Researcher: The target is a DUF4258 domain-containing protein from unclassified Candidatus Micrarchaeota: MSVELTNFVKILKSKERKIAYTKHAPKRAETRSMSLGIFESDIKNETPVAVVEQKCESLGERKFDVYYRQASGLYHRYVIVLNETIRLITLMRISKDLQKNLVRKR

The starting nanobody, numbered sequentially rather than by an antibody scheme, is: QVQLVQSGGGLVQAGGSLRLSCAASVRTSGNIILGWYRQAPGKQRELVADIPVLLQAYYADSGKGRFTISRDNAKNTVYLQMNRLKPEDTAVYYCHALVFAERIPEAWGQGTQVTVSS

A model of the two together, with the target as the first chain:
Amino acid sequence: MSVELTNFVKILKSKERKIAYTKHAPKRAETRSMSLGIFESDIKNETPVAVVEQKCESLGERKFDVYYRQASGLYHRYVIVLNETIRLITLMRISKDLQKNLVRKR
Amino acid sequence: QVQLVQSGGGLVQAGGSLRLSCAASVRTSGNIILGWYRQAPGKQRELVADIPVLLQAYYADSGKGRFTISRDNAKNTVYLQMNRLKPEDTAVYYCHALVFAERIPEAWGQGTQVTVSS
Repeated sequence: MSVELTNFVKILKSKERKIAYTKHAPKRAETRSMSLGIFESDIKNETPVAVVEQKCESLGERKFDVYYRQASGLYHRYVIVLNETIRLITLMRISKDLQKNLVRKR
Repeated sequence: QVQLVQSGGGLVQAGGSLRLSCAASVRTSGNIILGWYRQAPGKQRELVADIPVLLQAYYADSGKGRFTISRDNAKNTVYLQMNRLKPEDTAVYYCHALVFAERIPEAWGQGTQVTVSS
């Protein structure tokens, strides 16, 4: 059981937060052919399939890797920071084919 | 570091049933999607079904309505119940894990042959 997933869902339900972007997040989305609109829809309308909380040294902030299914075998990873807003740090597409291209075993 | 050990499989007549099992050696994260893929001769490996921890299972069209994936979190085991088997279901079936932790590590079971005779 992912305690982090359950905690994340509770935190998001606790209050409504505006979405914000780091300076470079829009460019990363463009470069990776990913939509910020899909990110916004995922955060607002979907439940993540996995959540991993990362260490965060800033007081009052919590940092998460959140994973949302897009299609069979295809996922988006969003790195976000939560405080009074949901701040997108970066995003990445995760697929079976992408993992093959990144595998060190070859 | 997830290791997957499969059991089940074999030869069955069309219309029959089989249950595949896969035990995961899980030490830490519950941020894992467990599932089943299959590969028939001359074809690419394809998703059959997977199941996240908190969400309902996802099924590929080929087995929808006939296959049921389930998960026993206490045993770290995933199951695939296959009913009303067809010769077209003949393939090597692989357990699969996607672990959402560091780098996106993928783990595969050893594979088991399922053969459905007409």

Modeller: All structures and outcomes here are computed predictions, not measurements.

Researcher: The first round combines G30W and N31L in CDR1 with Y58S in CDR2. Is it true that they leave predicted binding unaffected?

Modeller: No, predicted binding drops. Two loop positions become more hydrophobic and a third loses its aromatic ring. Neither design has a reliable placement on the target, so no contacts explain the drop and no single mutation can be blamed. We keep the starting design.

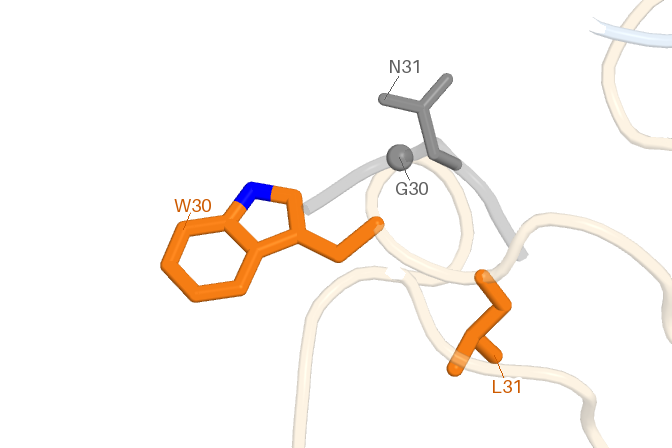
G30W and N31L, with the old binder laid onto the new pose and no target residue in range; close-ups show old side chains in gray, new ones in orange and target residues in blue. Here and below, any dashes link polar atoms that lie close in one sampled model; some don't hold up in repeat predictions, and the text doesn't count them.

Researcher: Does N31F alone hurt or help in the model?

Modeller: It hurts, and we drop it. The binding position is still uncertain. Both variants with a hydrophobic residue at binder position 31 fare worse, which tentatively suggests that a polar side chain suits it.

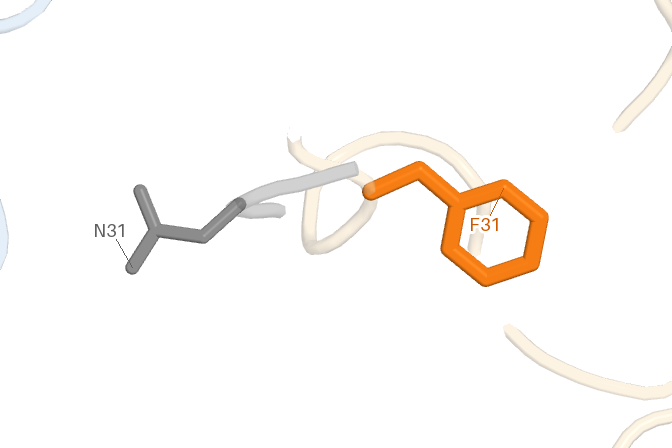
N31F, with the old binder laid onto the new pose and no target residue close enough to draw.

Researcher: L54Q, in CDR2: good idea or bad idea for binding?

Modeller: Neither, really. Predicted binding holds steady. An amide replaces a hydrophobic side chain, but without a dependable pose for either version, I can't say what it touches. The starting design remains the current lead.

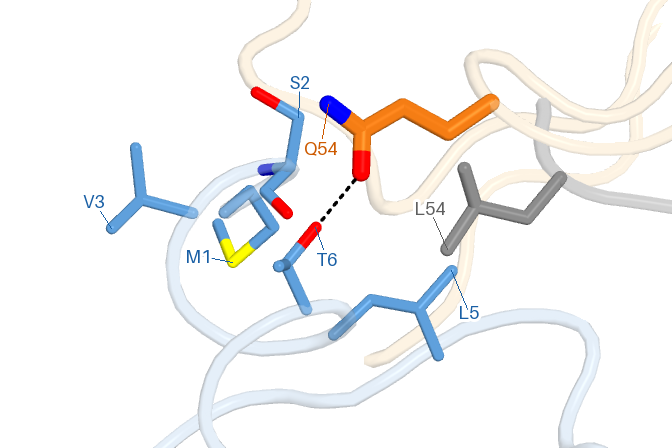
L54Q, with target residues M1, S2, V3, L5 and T6.

Researcher: If the binder carries P105I in CDR3, does its predicted binding get stronger?

Modeller: Yes, and this becomes the current lead. The model now places the binder with confidence, though I105 only grazes target L102. So slight a contact hardly explains the gain. Proline restricts the backbone, and removing it may let CDR3 take a shape that fits the target.

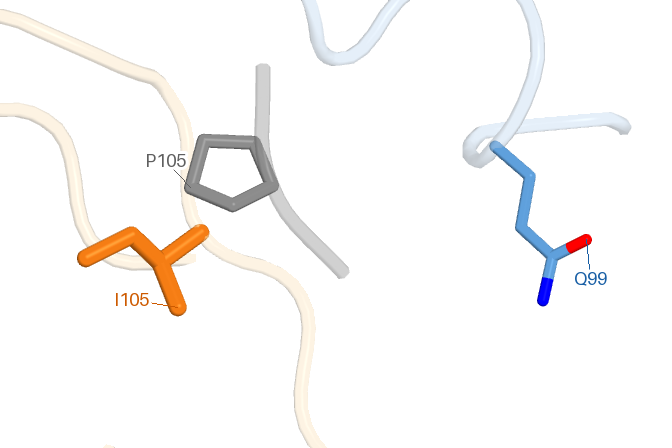
P105I, with target residue Q99.

Researcher: Does S29M, in CDR1, do anything to binding at all?

Modeller: Not really, it's predicted to be neutral. Binder S29 rests against target M1 and makes a backbone-to-backbone hydrogen bond with S2, while the methionine holds no lasting contact. Elsewhere, binder L98 gains packing against target K96. Either the changes offset each other or the serine's contacts matter little. We keep S29.

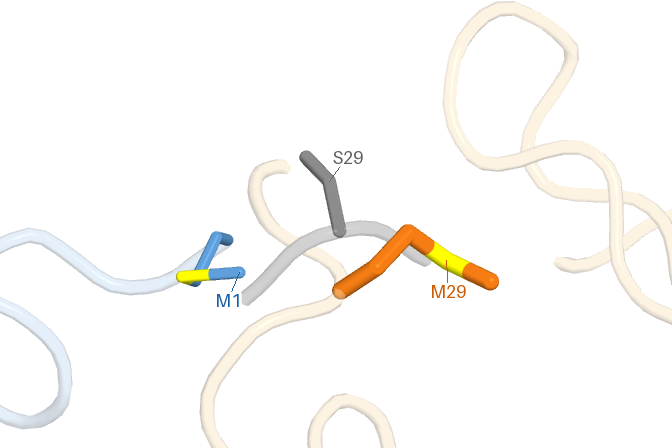
S29M, with target residue M1.

Researcher: Is it true that L98D, in the binder's CDR3, leaves binding unaffected?

Modeller: No, predicted binding rises, so D98 joins the current lead. The leucine simply packs against target Y75. The aspartate hydrogen-bonds to that tyrosine and lies against target K96, forming a salt bridge. A carboxylate plausibly suits a spot offering both a hydroxyl and a positive charge. The pose also shifts, bringing binder F100 against target V49 and Y75, and binder I104 against Y75, so some of the gain may come from that packing.

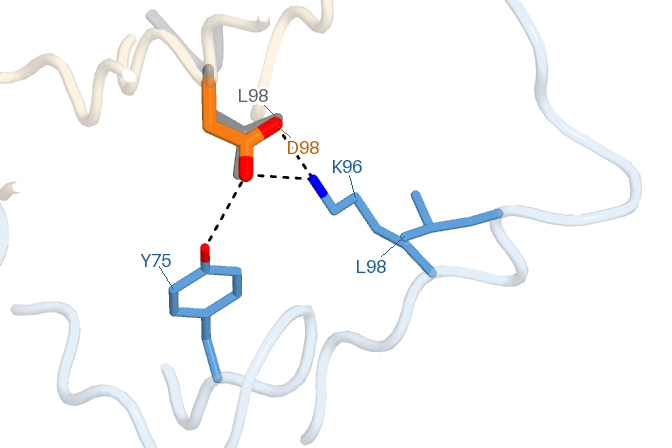
L98D, with target residues Y75, K96 and L98.

Researcher: Say whether A101L, also in CDR3, hurts or helps.

Modeller: Neither, by the prediction. Alanine and leucine both just brush target V52 and Y67, so the extra bulk apparently finds no pocket to fill. Binder L54 picks up a contact with target V9, without a net benefit. A101 stays.

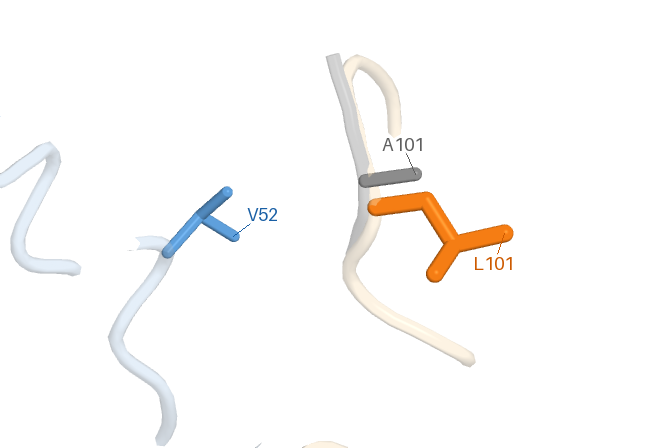
A101L, with target residue V52.

Researcher: N31Q, I33V and Y58H together: good idea or bad idea?

Modeller: Good idea. Predicted affinity rises, and all three go into the current lead. Binder Q31 keeps the asparagine's packing on target A50 and its hydrogen bond to the V51 backbone, and the longer side chain also reaches S2. Binder V33 stays against target V49 but gives up the isoleucine's contact with Y75. Binder H58 lies against target R69, where the tyrosine has no stable partner.

The framework also engages: binder Y37 hydrogen-bonds to target S72, binder L47 packs against that serine, and the backbone of binder R45 hydrogen-bonds to target Q99. This round can't divide the credit among the mutations.

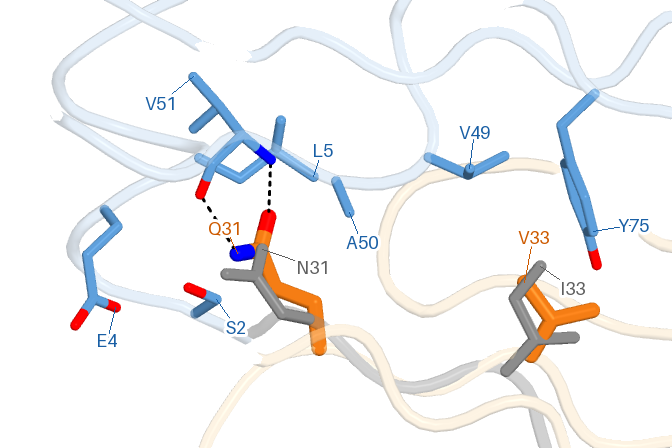
N31Q and I33V, with target residues including S2, V49, A50, V51 and Y75.

Researcher: If the binder carries D50N in CDR2, does binding get stronger?

Modeller: No, it's predicted to weaken sharply, so we keep D50. The aspartate forms a salt bridge with target R69. Asparagine is almost the same size but uncharged, and makes no persistent contact. The pose shifts, and binder V33 loses target V49 while binder Y37 loses target S72 and L98. New contacts with target M1, Y67 and Q99 don't compensate. I infer that this charge pair helps hold the whole binder in position.

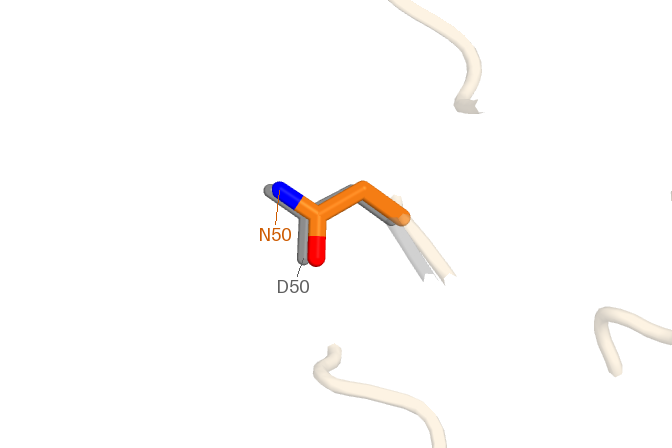
D50N, with the old binder laid onto the new pose and no target residue close enough to draw.

Researcher: Does D98L, putting the leucine back, do anything to binding?

Modeller: Yes, it greatly weakens it in the model, and D98 stays. The leucine packs against target Y75 and L98, but can make neither the hydrogen bond to Y75 nor the salt bridge with K96. Again the pose moves, and binder V33 and Y37 lose the same contacts as with D50N. In this design, the aspartate seems to be a second anchor.

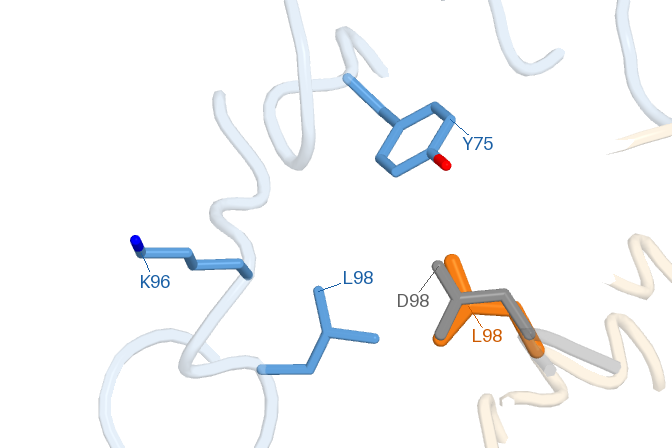
D98L, with target residues Y75, K96 and L98.

Researcher: Is it true that I32T, in CDR1, leaves binding unaffected?

Modeller: No, predicted binding rises, and T32 enters the current lead. Neither residue has a consistent contact with the target. The one gain is elsewhere, a hydrogen bond from binder R45 to the backbone of target L98. The smaller, more polar threonine may alter how the loop sits, but the contacts don't establish a cause.

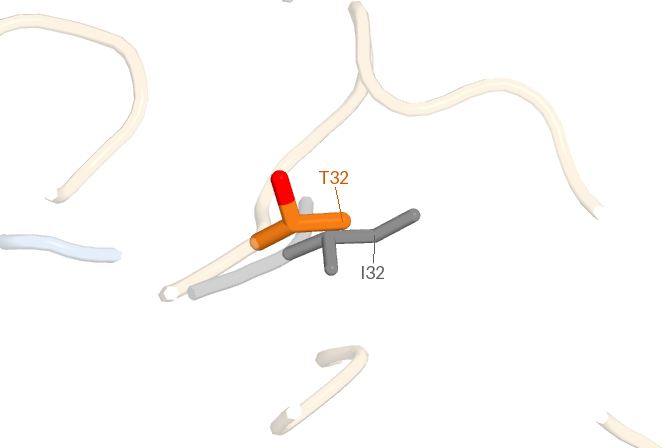
I32T, with no target residue close enough to draw.

Researcher: Does P52S, in CDR2, hurt or help?

Modeller: It helps in the prediction, so we carry it forward. Proline and serine both touch target V49. Binder D50 now packs against target R69 as well as pairing with its charge, while binder L55 loses target T47. A more flexible backbone may let the aspartate settle against the arginine.

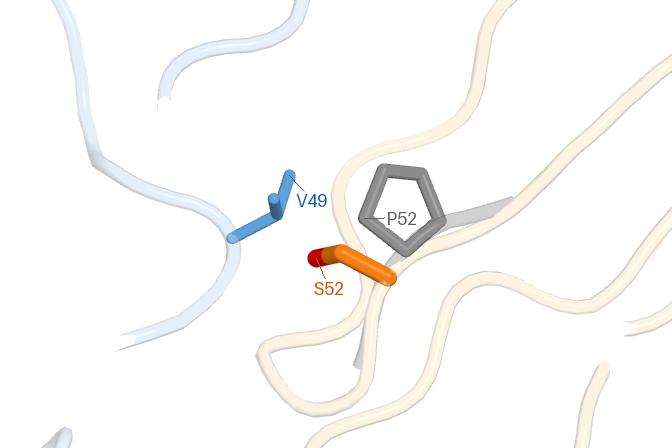
P52S, with target residue V49.

Researcher: What about D98L on this lead, with T32 and S52 in place: good idea or bad idea?

Modeller: Neither. Predicted binding holds about steady, and we keep D98. The leucine retains packing on target Y75 but forfeits the hydrogen bond and the K96 salt bridge. The pose shifts, separating binder V33 from target Y75, binder Y37 from target L98, and binder Q44 from target Q99.

Those losses don't explain a neutral result. Perhaps T32 and S52 steady the rest of the interface enough to make the aspartate less necessary. Its value evidently depends on the surrounding sequence.

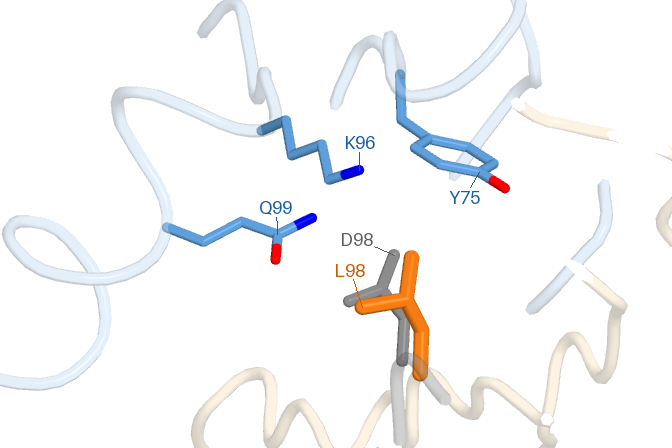
D98L, with target residues Y75, K96 and Q99.

Researcher: If the binder carries Q31N, H58Y and D98L together, does binding get stronger?

Modeller: No, it's predicted to be far weaker, and the current lead stands. Binder N31 keeps the glutamine's contacts with target A50 and V51. Binder Y58 still lies against target R69 and adds S72. Binder L98 again lacks the polar bonds, and the pose shifts with the same losses as in the previous round.

Since D98L alone is neutral on this lead, the drop points to Q31N, H58Y or both, at least when the aspartate is absent. Their own contacts don't reveal why.

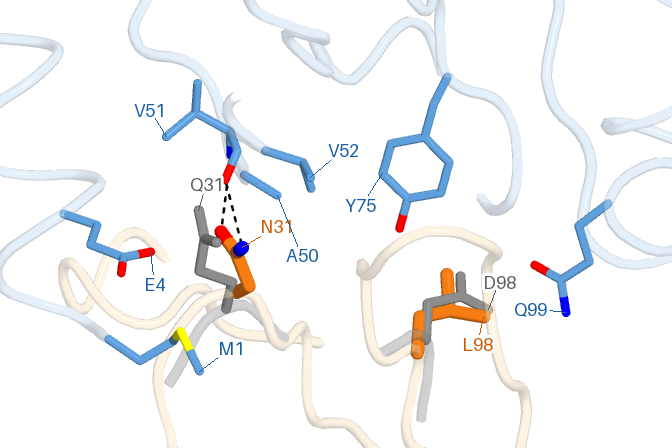
Q31N and D98L, with target residues including A50, V51, V52, Y75 and Q99.

Researcher: Does V33I, in CDR1, do anything to binding?

Modeller: Yes, it weakens predicted binding, so V33 stays. In this lead the valine touches both target V49 and Y75, as does the isoleucine. The losses are in the framework: binder Y37 leaves target L98, and binder Q44 and R45 lose their contacts with target Q99. The extra carbon may nudge the binder enough to loosen that edge of the interface.

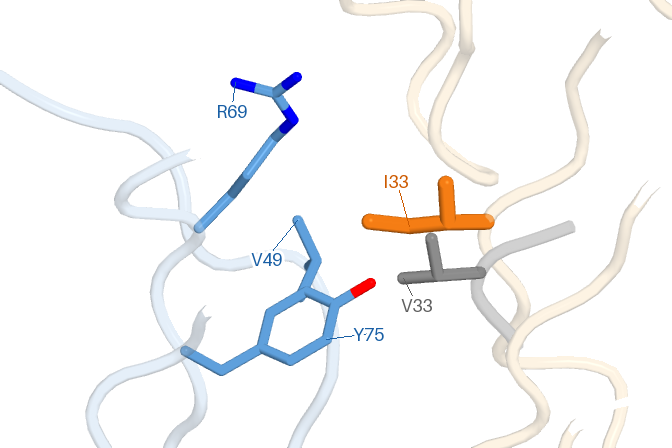
V33I, with target residues V49, R69 and Y75.

Researcher: Is it true that E106D, in CDR3, leaves binding unaffected?

Modeller: Yes, it's essentially unaffected in the model. Both acids lie against target K96 and form a salt bridge with it. The flexible lysine can probably accommodate either length. We keep E106.

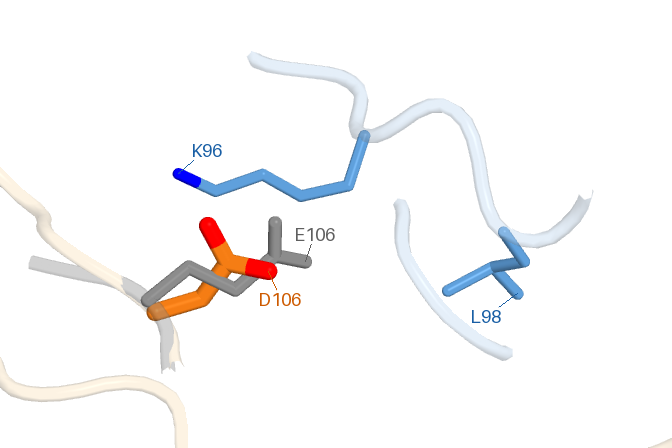
E106D, with target residues K96 and L98.

Researcher: Which design comes out best overall?

Modeller: The one carrying N31Q, I32T, I33V, P52S, Y58H, L98D and P105I. It has a confidently modelled interface and is predicted to bind far better than the start: QVQLVQSGGGLVQAGGSLRLSCAASVRTSGQTVLGWYRQAPGKQRELVADISVLLQAHYADSGKGRFTISRDNAKNTVYLQMNRLKPEDTAVYYCHADVFAERIIEAWGQGTQVTVSS

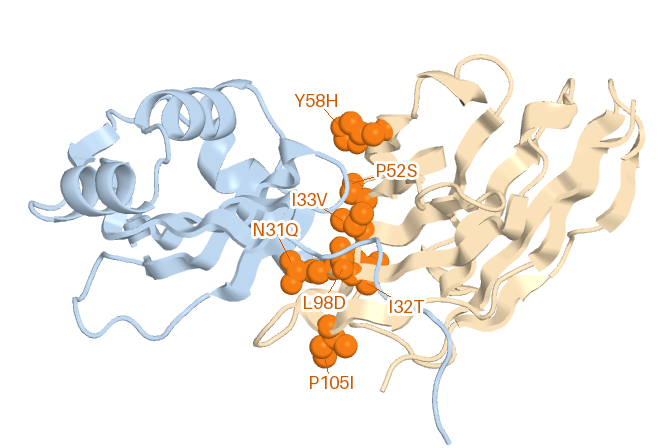
The whole final complex, with the target in pale blue, the binder in pale orange and side chains that differ from the start as orange spheres.

Researcher: So what does this target want from a binder?

Modeller: The predictions favor acids facing its basic residues. Binder D50 pairs with target R69, and removing that charge is very costly. Binder D98 and E106 pair with target K96. Either acid serves at 106, while D98 matters greatly in one background and little in another.

They also favor hydrophobic packing on the target's strands, with binder F100 and I104 sharing Y67 and Y75, and the compact V33 against V49 and Y75. Binder Q31 supplies an amide for the target's V51 backbone, and H58 lies against target R69, though neither is tested alone. Framework residues Y37, Q44, R45, L47 and W108 cover the target's loops at S72, L98, Q99 and L102.

Away from the main contacts, the model prefers threonine at binder position 32, and serine at 52 and isoleucine at 105 in place of prolines. It argues against neutralizing D50, enlarging V33, or reverting 31, 58 and 98 together, and more tentatively against a large hydrophobic residue at 31.